User: The target is YciH, an archaeal stress response translation initiation inhibitor. The site spans helical surface and an adjoining loop, and the binder is an antibody Fv.

Target: MEMRRFGKPTTVVEGLKMSERDLHELARKMKKGLAAGGTVKDGIILLQGDHRENAAKILVESGFSQGSIEIL

Starting design: VH: QVQLVQSGAEVKKPGASVKVSCKAFGYSFTNYAFHWVRQAPGQGLEWVGWINPDIGITNYAQKFQGRVTMTRDTSISTAYMELSRLRSDDTAVYYCARREAYLEALDIWGQGTMVTVSS VL: DIQMTQSPSSVSASVGDRVTIACRASESIRNYLNWYQQRPGKAPQLLIYAASNLQSGVPSRFSGSGSGTDFTLTINSLQPEDFATYYCQQWYDTLATFGGGTKLEIK

The predicted pose of the binder on its target:
């Protein structure tokens, strides 16, 4: 997770090997499921707030292996 | 009651494409990722890739990148795998399988679709 | 890539015997290891998930053990229907990998 300069936590989802189209679809699903703002930038999904545990759950439910997910 | 039913056997020539379907019954189609696994005659299992049927994101084994396309039609609870530029060594039974996220395992398998590529 | 090595590649055993099949991962996969049974001419079926948990409907004569890199599938008191090929499969990373399989022949 990357902490913003203004003290606002940001969840950073990186290391995704997928198309730009798929990244935006995944980001849309995460924003909806977490009720959080966010964007896609340079192959990274950025979510407002500390959503590390719940974002990981969405990844696993979406098809990613739990072992491939590292929460820092 | 829960099952996956695949399309019938295909015979293709090298260079052609094949599209295999996998229809889901007895559960909520979009809640589970679908995997495709193939098995050449007398050989072991080889993973091809997966698709999330809710949002359509895909993940392919590097060996198949650029030749495989996985899609779905949620209105008929059906997943598809298309393999292009077929070669004789693509001859295999192609299985679809449902991933159960809680188990992190393929808990339901289709019956398989034989694809034969010969000149 | 995480490579999965199964041994032996085949085994012959009699009804009533105990058989142990080994699976080794090239790096630690913790307990993200599944076992599948494939009877001749049939699709694979899930036997064991997370190294040691029996899937619903699997007879209690099957058991799994291990963690890290070394895993075993044990079949107690072999039955004629256990004639099949057994595959281990890791799901520690997104690129699932199967072992080469172990063919069990009942004799």
């Amino acid at each position: 997770m990357e902490m913003r300069r203004f003290g606002k936590p940001t969840t950073v989802v990186e290391g995704l090997k997928m198309s730009e189209r798929d990244l935006h679809e995944l980001a849309r699903k995460m924003k909806k499921g977490l009720a959080a703002g966010g964007t896609v930038k340079d192959g990274i999904i950025l979510l407002q707030g500390d959503h590390r545990e719940n974002a990981a759950k969405i990844l696993v439910e979406s098809g990613f292996s739990q072992g491939s997910i590292e929460i820092l | 009651q829960v099952q996956l039913v695949q399309s019938g056997a295909e015979v293709k020539k090298p260079g052609a494409s094949v599209k295999v379907s996998c229809k889901a019954f007895g559960y909520s189609f979009t809640n589970y990722a679908f995997h495709w696994v193939r098995q050449a005659p007398g050989q072991g299992l080889e993973w091809v890739g997966w698709i999330n049927p809710d949002i359509g994101i895909t993940n392919y084994a590097q060996k198949f990148q650029g030749r495989v396309t996985m899609t779905r039609d949620t209105s008929i609870s059906t997943a598809y795998m298309e393999l292009s530029r077929l070669r004789s060594d693509d001859t295999a039974v192609y299985y679809c399988a449902r991933r159960e996220a809680y188990l992190e395992a393929l808990d339901i398998w289709g019956q398989g679709t034989m694809v034969t590529v010969s000149s | 890539d995480i490579q999965m090595t199964q041994s032996p590649s085949s085994v012959s055993a009699s009804v009533g015997d105990r058989v142990t099949i080994a699976c080794r991962a090239s790096e630690s996969i913790r307990n993200y290891l599944n076992w599948y049974q494939q009877r001749p001419g049939k699709a694979p079926q899930l036997l064991i998930y997370a190294a040691s948990n029996l899937q619903s409907g699997v007879p209690s004569r099957f058991s799994g053990s291990g963690s890290g890199t070394d895993f075993t599938l044990t079949i107690n008191s072999l039955q004629p229907e256990d004639f099949a090929t057994y595959y281990c499969q890791q799901w520690y990373d997104t690129l699932a990998t199967f072992g080469g399989g172990t063919k069990l022949e009942i004799k």

Expert: Every structure and binding outcome here is computed rather than measured. Numbering is sequential along each chain; binder residues carry VH or VL, and unprefixed residues are the target's. Each step edits the incumbent, the best design so far.

User: VH D54 forms a salt bridge with K29, and VL T94 hydrogen-bonds to S65 and S68. Does VH D to Y at position 54, with VL T to Q at position 94, leave binding intact?

Expert: No, predicted binding is severely impaired, and no reliable pose emerges. Losing the charge pair may matter, but the edits' effects can't be separated.

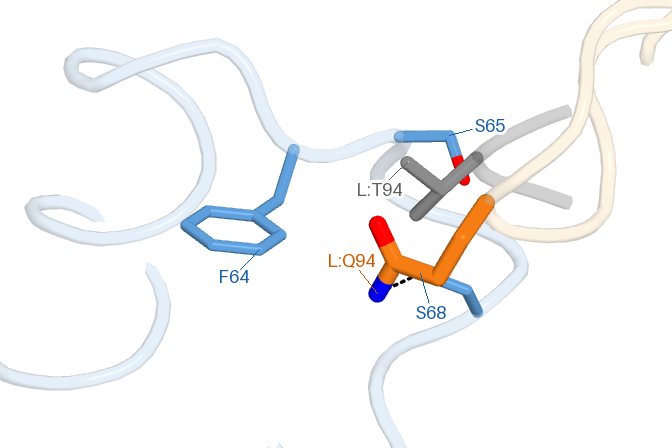
VL T to Q at position 94 near F64, S65 and S68, with the old side chain gray, the new orange and the target blue. Throughout, dashed lines are the polar contacts of just the one model drawn; only those that persist from model to model count as bonds in the text.

User: VH R99 hydrogen-bonds to the V60 and F64 backbones and rests on G63; VH E104 contacts Q66 and bonds to its backbone. Do VH R to F at position 99 and E to D at position 104 weaken or strengthen the grip?

Expert: They weaken the predicted grip. Both residues keep touching the target but lose their hydrogen bonds. VH A101 gains a bond to Q66, while VL Y92 loses one to S65. Phenylalanine's ring lacks donors, and aspartate may fall short here.

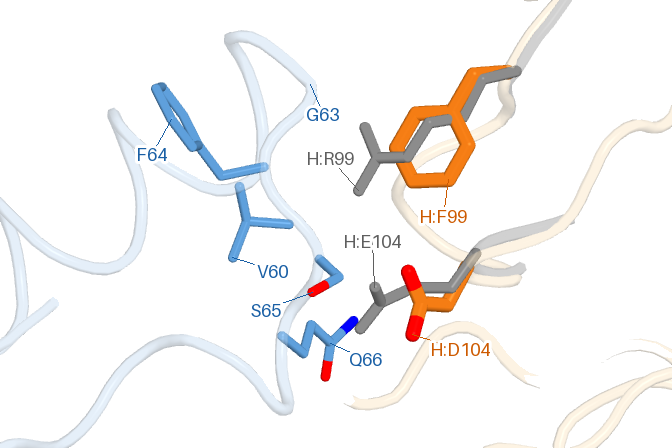
VH R to F at position 99 and E to D at position 104, near V60, F64 and Q66.

User: VH I57 lies against D22 and F64. With I to R at position 57, is binding less or more avid?

Expert: Far less avid in the prediction, with no dependable pose. Despite the nearby acid, a long, charged side chain probably fits poorly beside F64.

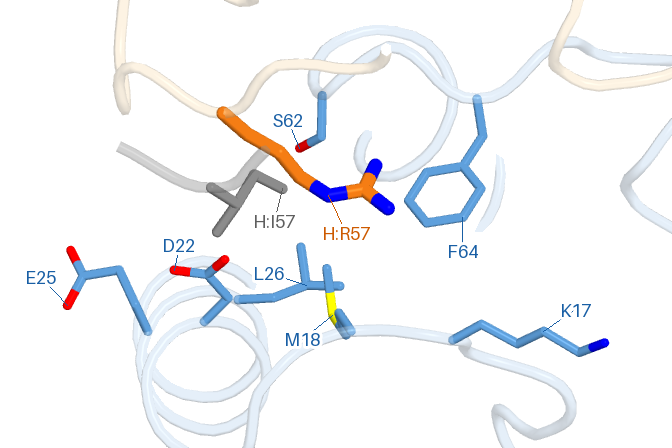
VH I to R at position 57, near M18, D22 and F64.

User: VL W91 leans on S65, and VH R99 holds the target backbone. What do VH R to W at position 99 and VL W to E at position 91 do?

Expert: They greatly loosen the modelled interaction, leaving the pose uncertain. Losing arginine's bonds could contribute, as could the new negative charge.

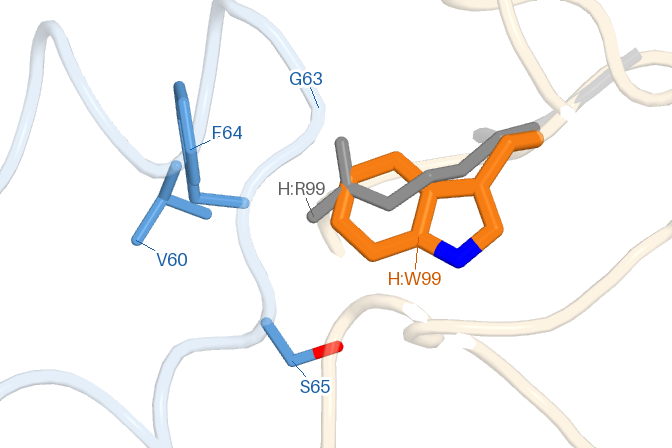
VH R to W at position 99, near V60, G63 and F64.

User: VH A101 grazes V60 and E61, and VL R30 grazes G67. Are VH A to Y at position 101 and VL R to Y at position 30 likely to reinforce the interaction?

Expert: No, they are predicted to undermine it badly. The rings may crowd the interface, but there is no trustworthy pose to show it.

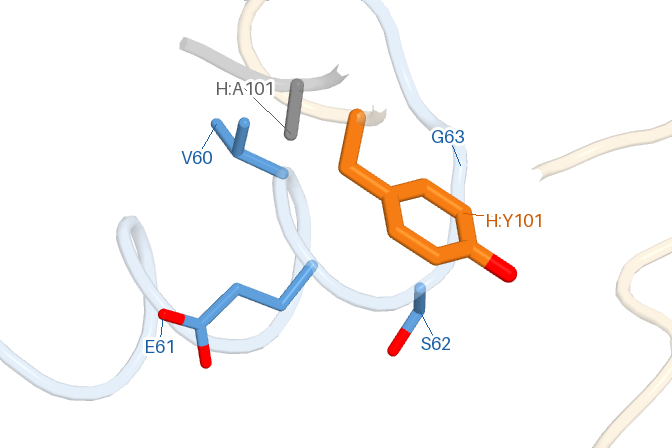
VH A to Y at position 101, near V60 and E61.

User: VL Y92 covers G67 and bonds through its backbone to S65 and S68. Does Y to K at position 92 leave binding intact?

Expert: Yes, and predicted binding improves, making this the incumbent. Both backbone bonds survive, while the G67 contact goes. The ring appears dispensable, though the contacts don't explain the gain.

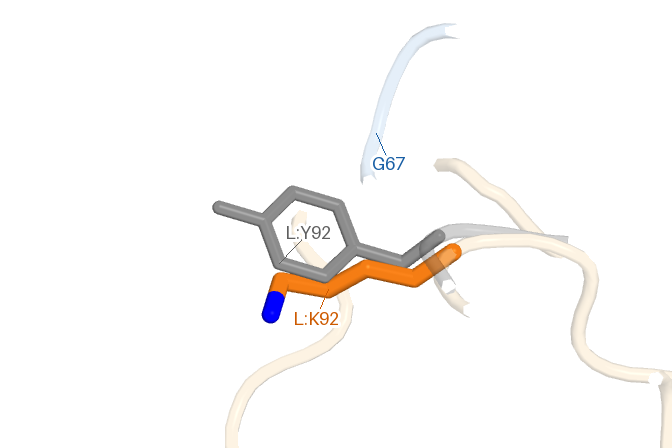
VL Y to K at position 92, beside G67.

User: VH D54 pairs with K29; VH E104 contacts S65 and bonds to Q66. How do VH D to I at position 54 and E to D at position 104 affect the grip?

Expert: The computed grip weakens sharply. VH D104 keeps those contacts, and VH A101 and VH Y102 add backbone bonds to Q66, but VH I54 hardly reaches K29. The lost salt bridge is a plausible cause, though not isolated.

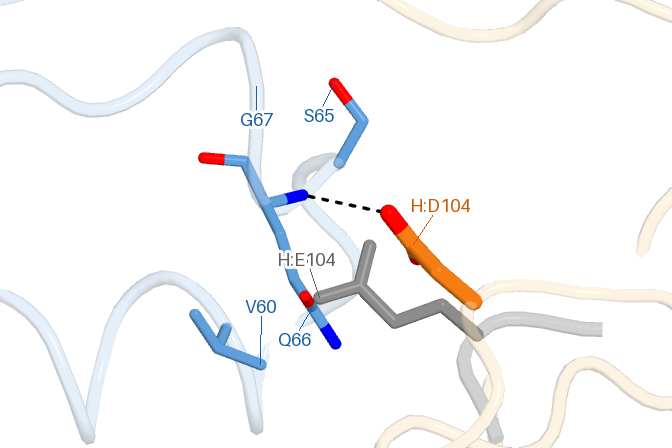
VH E to D at position 104, near S65 and Q66.

User: In the incumbent, VL W91 only brushes S65, and VL T94 skims F64, S65 and S68. Is binding less or more avid with VL W to V at position 91 and T to N at position 94?

Expert: More avid, as modelled, and both edits carry forward. The VL V91 backbone bonds to S65. VL N94 settles against F64 and bonds to S68 and the S65 backbone. Less bulk may let the loop seat better while the amide supplies hydrogen bonds.

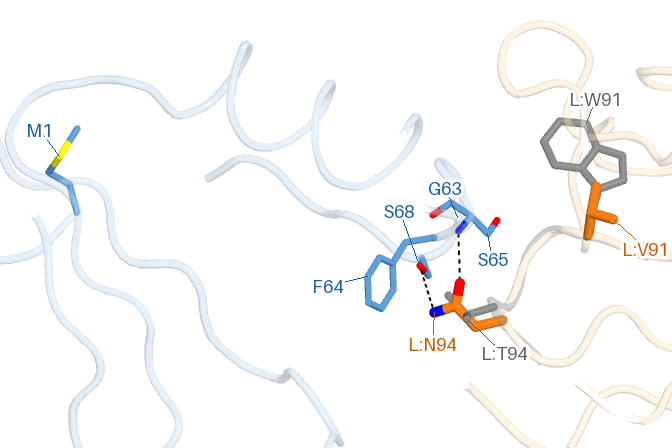
VL W to V at position 91 and T to N at position 94, near F64, S65 and S68.

User: VL D93 lightly touches S65 and S68. Say what D to S at position 93 does.

Expert: Nothing notable; the predicted interaction holds and the incumbent stays. Serine just brushes S65, suggesting this side chain contributes little.

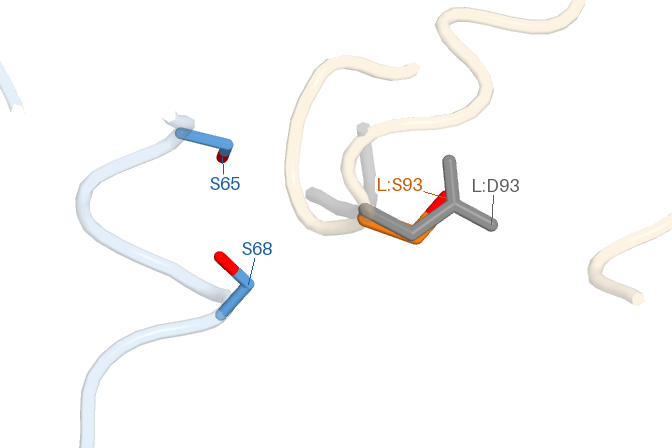
VL D to S at position 93, near S65 and S68.

User: VH A33 grazes S62 and G63; VH E104 rests on Q66 and bonds to its backbone. Are VH A to V at position 33 and E to Q at position 104 likely to reinforce binding?

Expert: Yes, reinforcement is predicted, and this becomes the incumbent. VH V33 presses against G63, while VH Q104 keeps the hydrogen bond with less packing. Valine may fill a small gap, and the bond apparently needs no charge. Either edit could supply the gain.

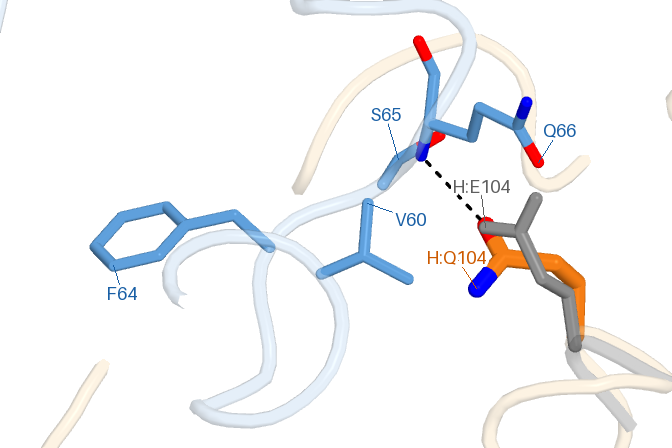
VH E to Q at position 104, near S65 and Q66.

User: VH Q104 bonds to Q66, and the VL K92 backbone to S65 and S68. Do VH Q to S at position 104 and VL K to Y at position 92 leave binding intact?

Expert: No, they impair predicted binding. Tyrosine keeps the bonds and regains G67, but serine, probably too short, makes no lasting contact. Tyrosine fares worse than lysine in the earlier comparison, so both edits may cost something.

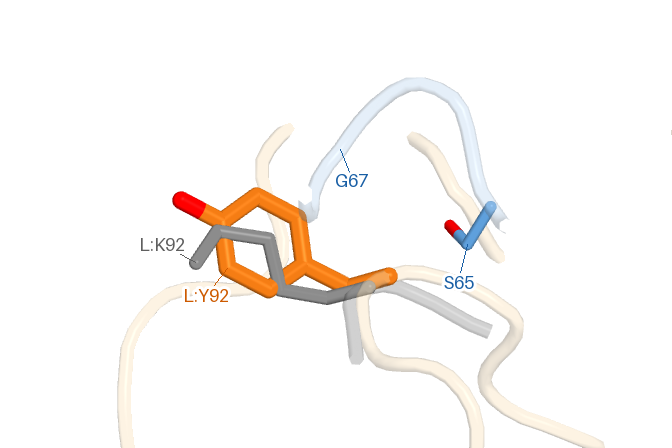
VL K to Y at position 92, near S65 and G67.

User: VL K92 and VL N94 both bond to S65 and S68, and the latter touches F64. Do VL K to Y at position 92 and N to T at position 94 weaken or strengthen the grip?

Expert: They weaken the modelled grip. Tyrosine again adds G67, while threonine keeps only the S65 bond. Asparagine's reach to F64 and S68 may matter, though tyrosine could share the blame.

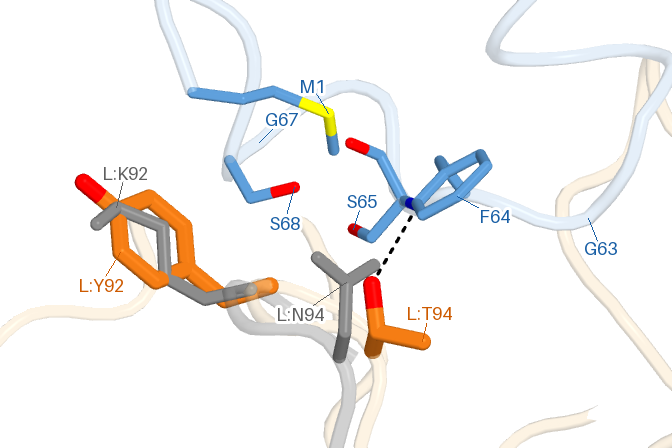
VL K to Y at position 92 and N to T at position 94, near F64, G67 and S68.

User: VH W50 lies across G63 and F64. With W to T at position 50, is binding less or more avid?

Expert: Less avid, by prediction. Threonine loses steady contact and VH I57 leaves M18, although VH V33 picks up S62. The broad ring likely covers surface that a small side chain can't reach.

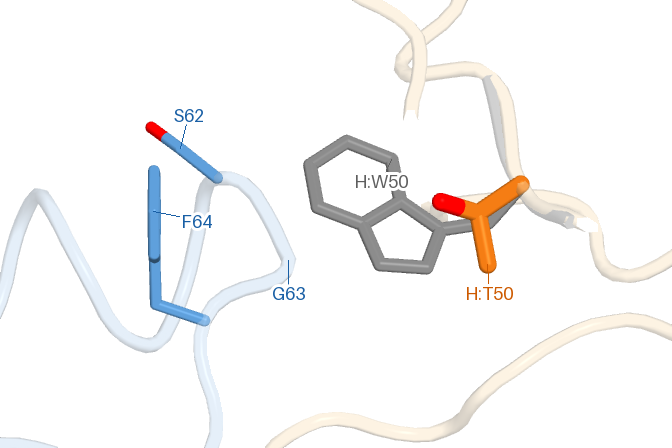
VH W to T at position 50, near S62, G63 and F64.

User: VH I55 nestles against E25, L26 and K29; VL K92 bonds to S65 and S68. What do VH I to Q at position 55 and VL K to T at position 92 do?

Expert: They greatly loosen the predicted interaction. VH Q55 retains K29 and bonds to R21 and S62, but cedes E25 and L26 to VH I57. VH W50 gains S62, and VL T92 loses the S65 bond. The new contacts may be a poor trade for that bond and isoleucine's nonpolar fit.

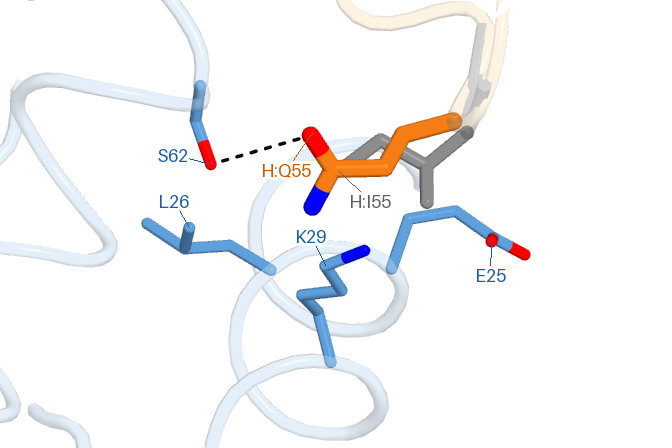
VH I to Q at position 55, near E25, L26, K29 and S62.

User: VL D93 still skims S65 and S68. Is D to S at position 93 likely to reinforce this incumbent's binding?

Expert: No, expected binding is about the same, and the edit isn't kept. Serine again grazes S65, consistent with a peripheral role.

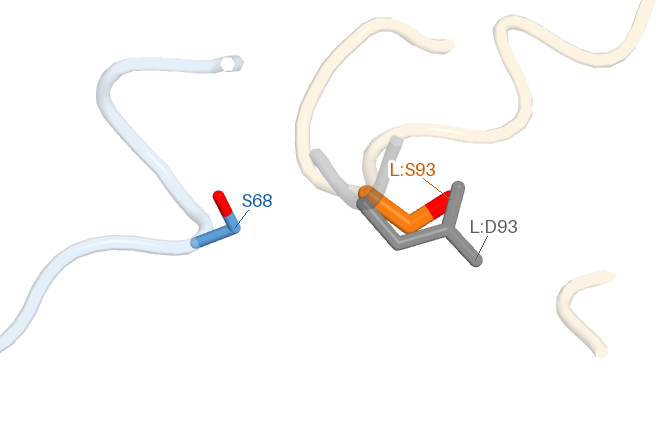
VL D to S at position 93, beside S68.

User: VH G56 scarcely meets D22. Does VH G to D at position 56, with that same VL D to S at position 93, leave binding intact?

Expert: Yes, predicted binding is essentially untouched, so the incumbent stays. VH D56 meets R21 with packing, a backbone hydrogen bond and a salt bridge, while VL S93 brushes S65. The cost of shedding water may offset the new contacts.

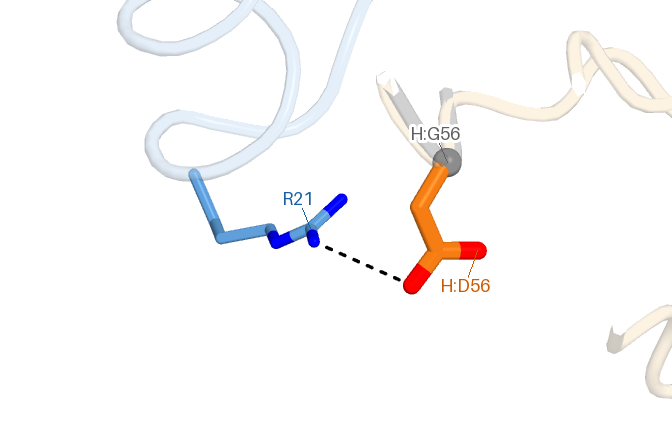
VH G to D at position 56, beside R21.

User: Which design is best overall?

Expert: The incumbent, with a confidently modelled interface and far better predicted binding than the start. It carries VH V33, VH Q104, VL V91, VL K92 and VL N94.

Its sequence: VH: QVQLVQSGAEVKKPGASVKVSCKAFGYSFTNYVFHWVRQAPGQGLEWVGWINPDIGITNYAQKFQGRVTMTRDTSISTAYMELSRLRSDDTAVYYCARREAYLQALDIWGQGTMVTVSS VL: DIQMTQSPSSVSASVGDRVTIACRASESIRNYLNWYQQRPGKAPQLLIYAASNLQSGVPSRFSGSGSGTDFTLTINSLQPEDFATYYCQQVKDNLATFGGGTKLEIK

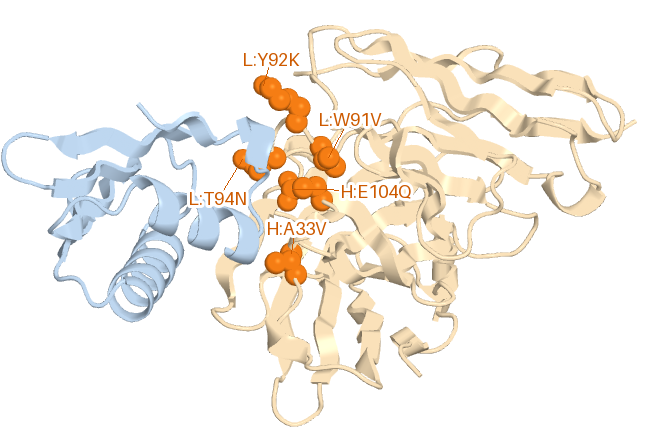
The whole final complex, with the target pale blue, the binder pale orange and the changed side chains as orange spheres.

User: What does this target want from a binder?

Expert: The predictions favor hydrogen bonds along V60 to S68, often to the target's backbone: from a long donor at VH 99, amides at VH 52, VH 104 and VL 94, and the binder's backbone at VL 91 and VL 92. Lysine beats tyrosine at VL 92. Valines at VH 33 and VL 91 also fit, though their support, like that for the new amides, comes from paired edits.

They also favor tryptophan at VH 50 over G63 and F64, isoleucines at VH 55 and VH 57 against the helix, and an acid at VH 54 facing K29. They argue against arginine at VH 57 and threonine at VH 50 and, less certainly, against aromatics at VH 99, VH 101 or VL 30. Adding a salt bridge to R21 brings no evident predicted gain.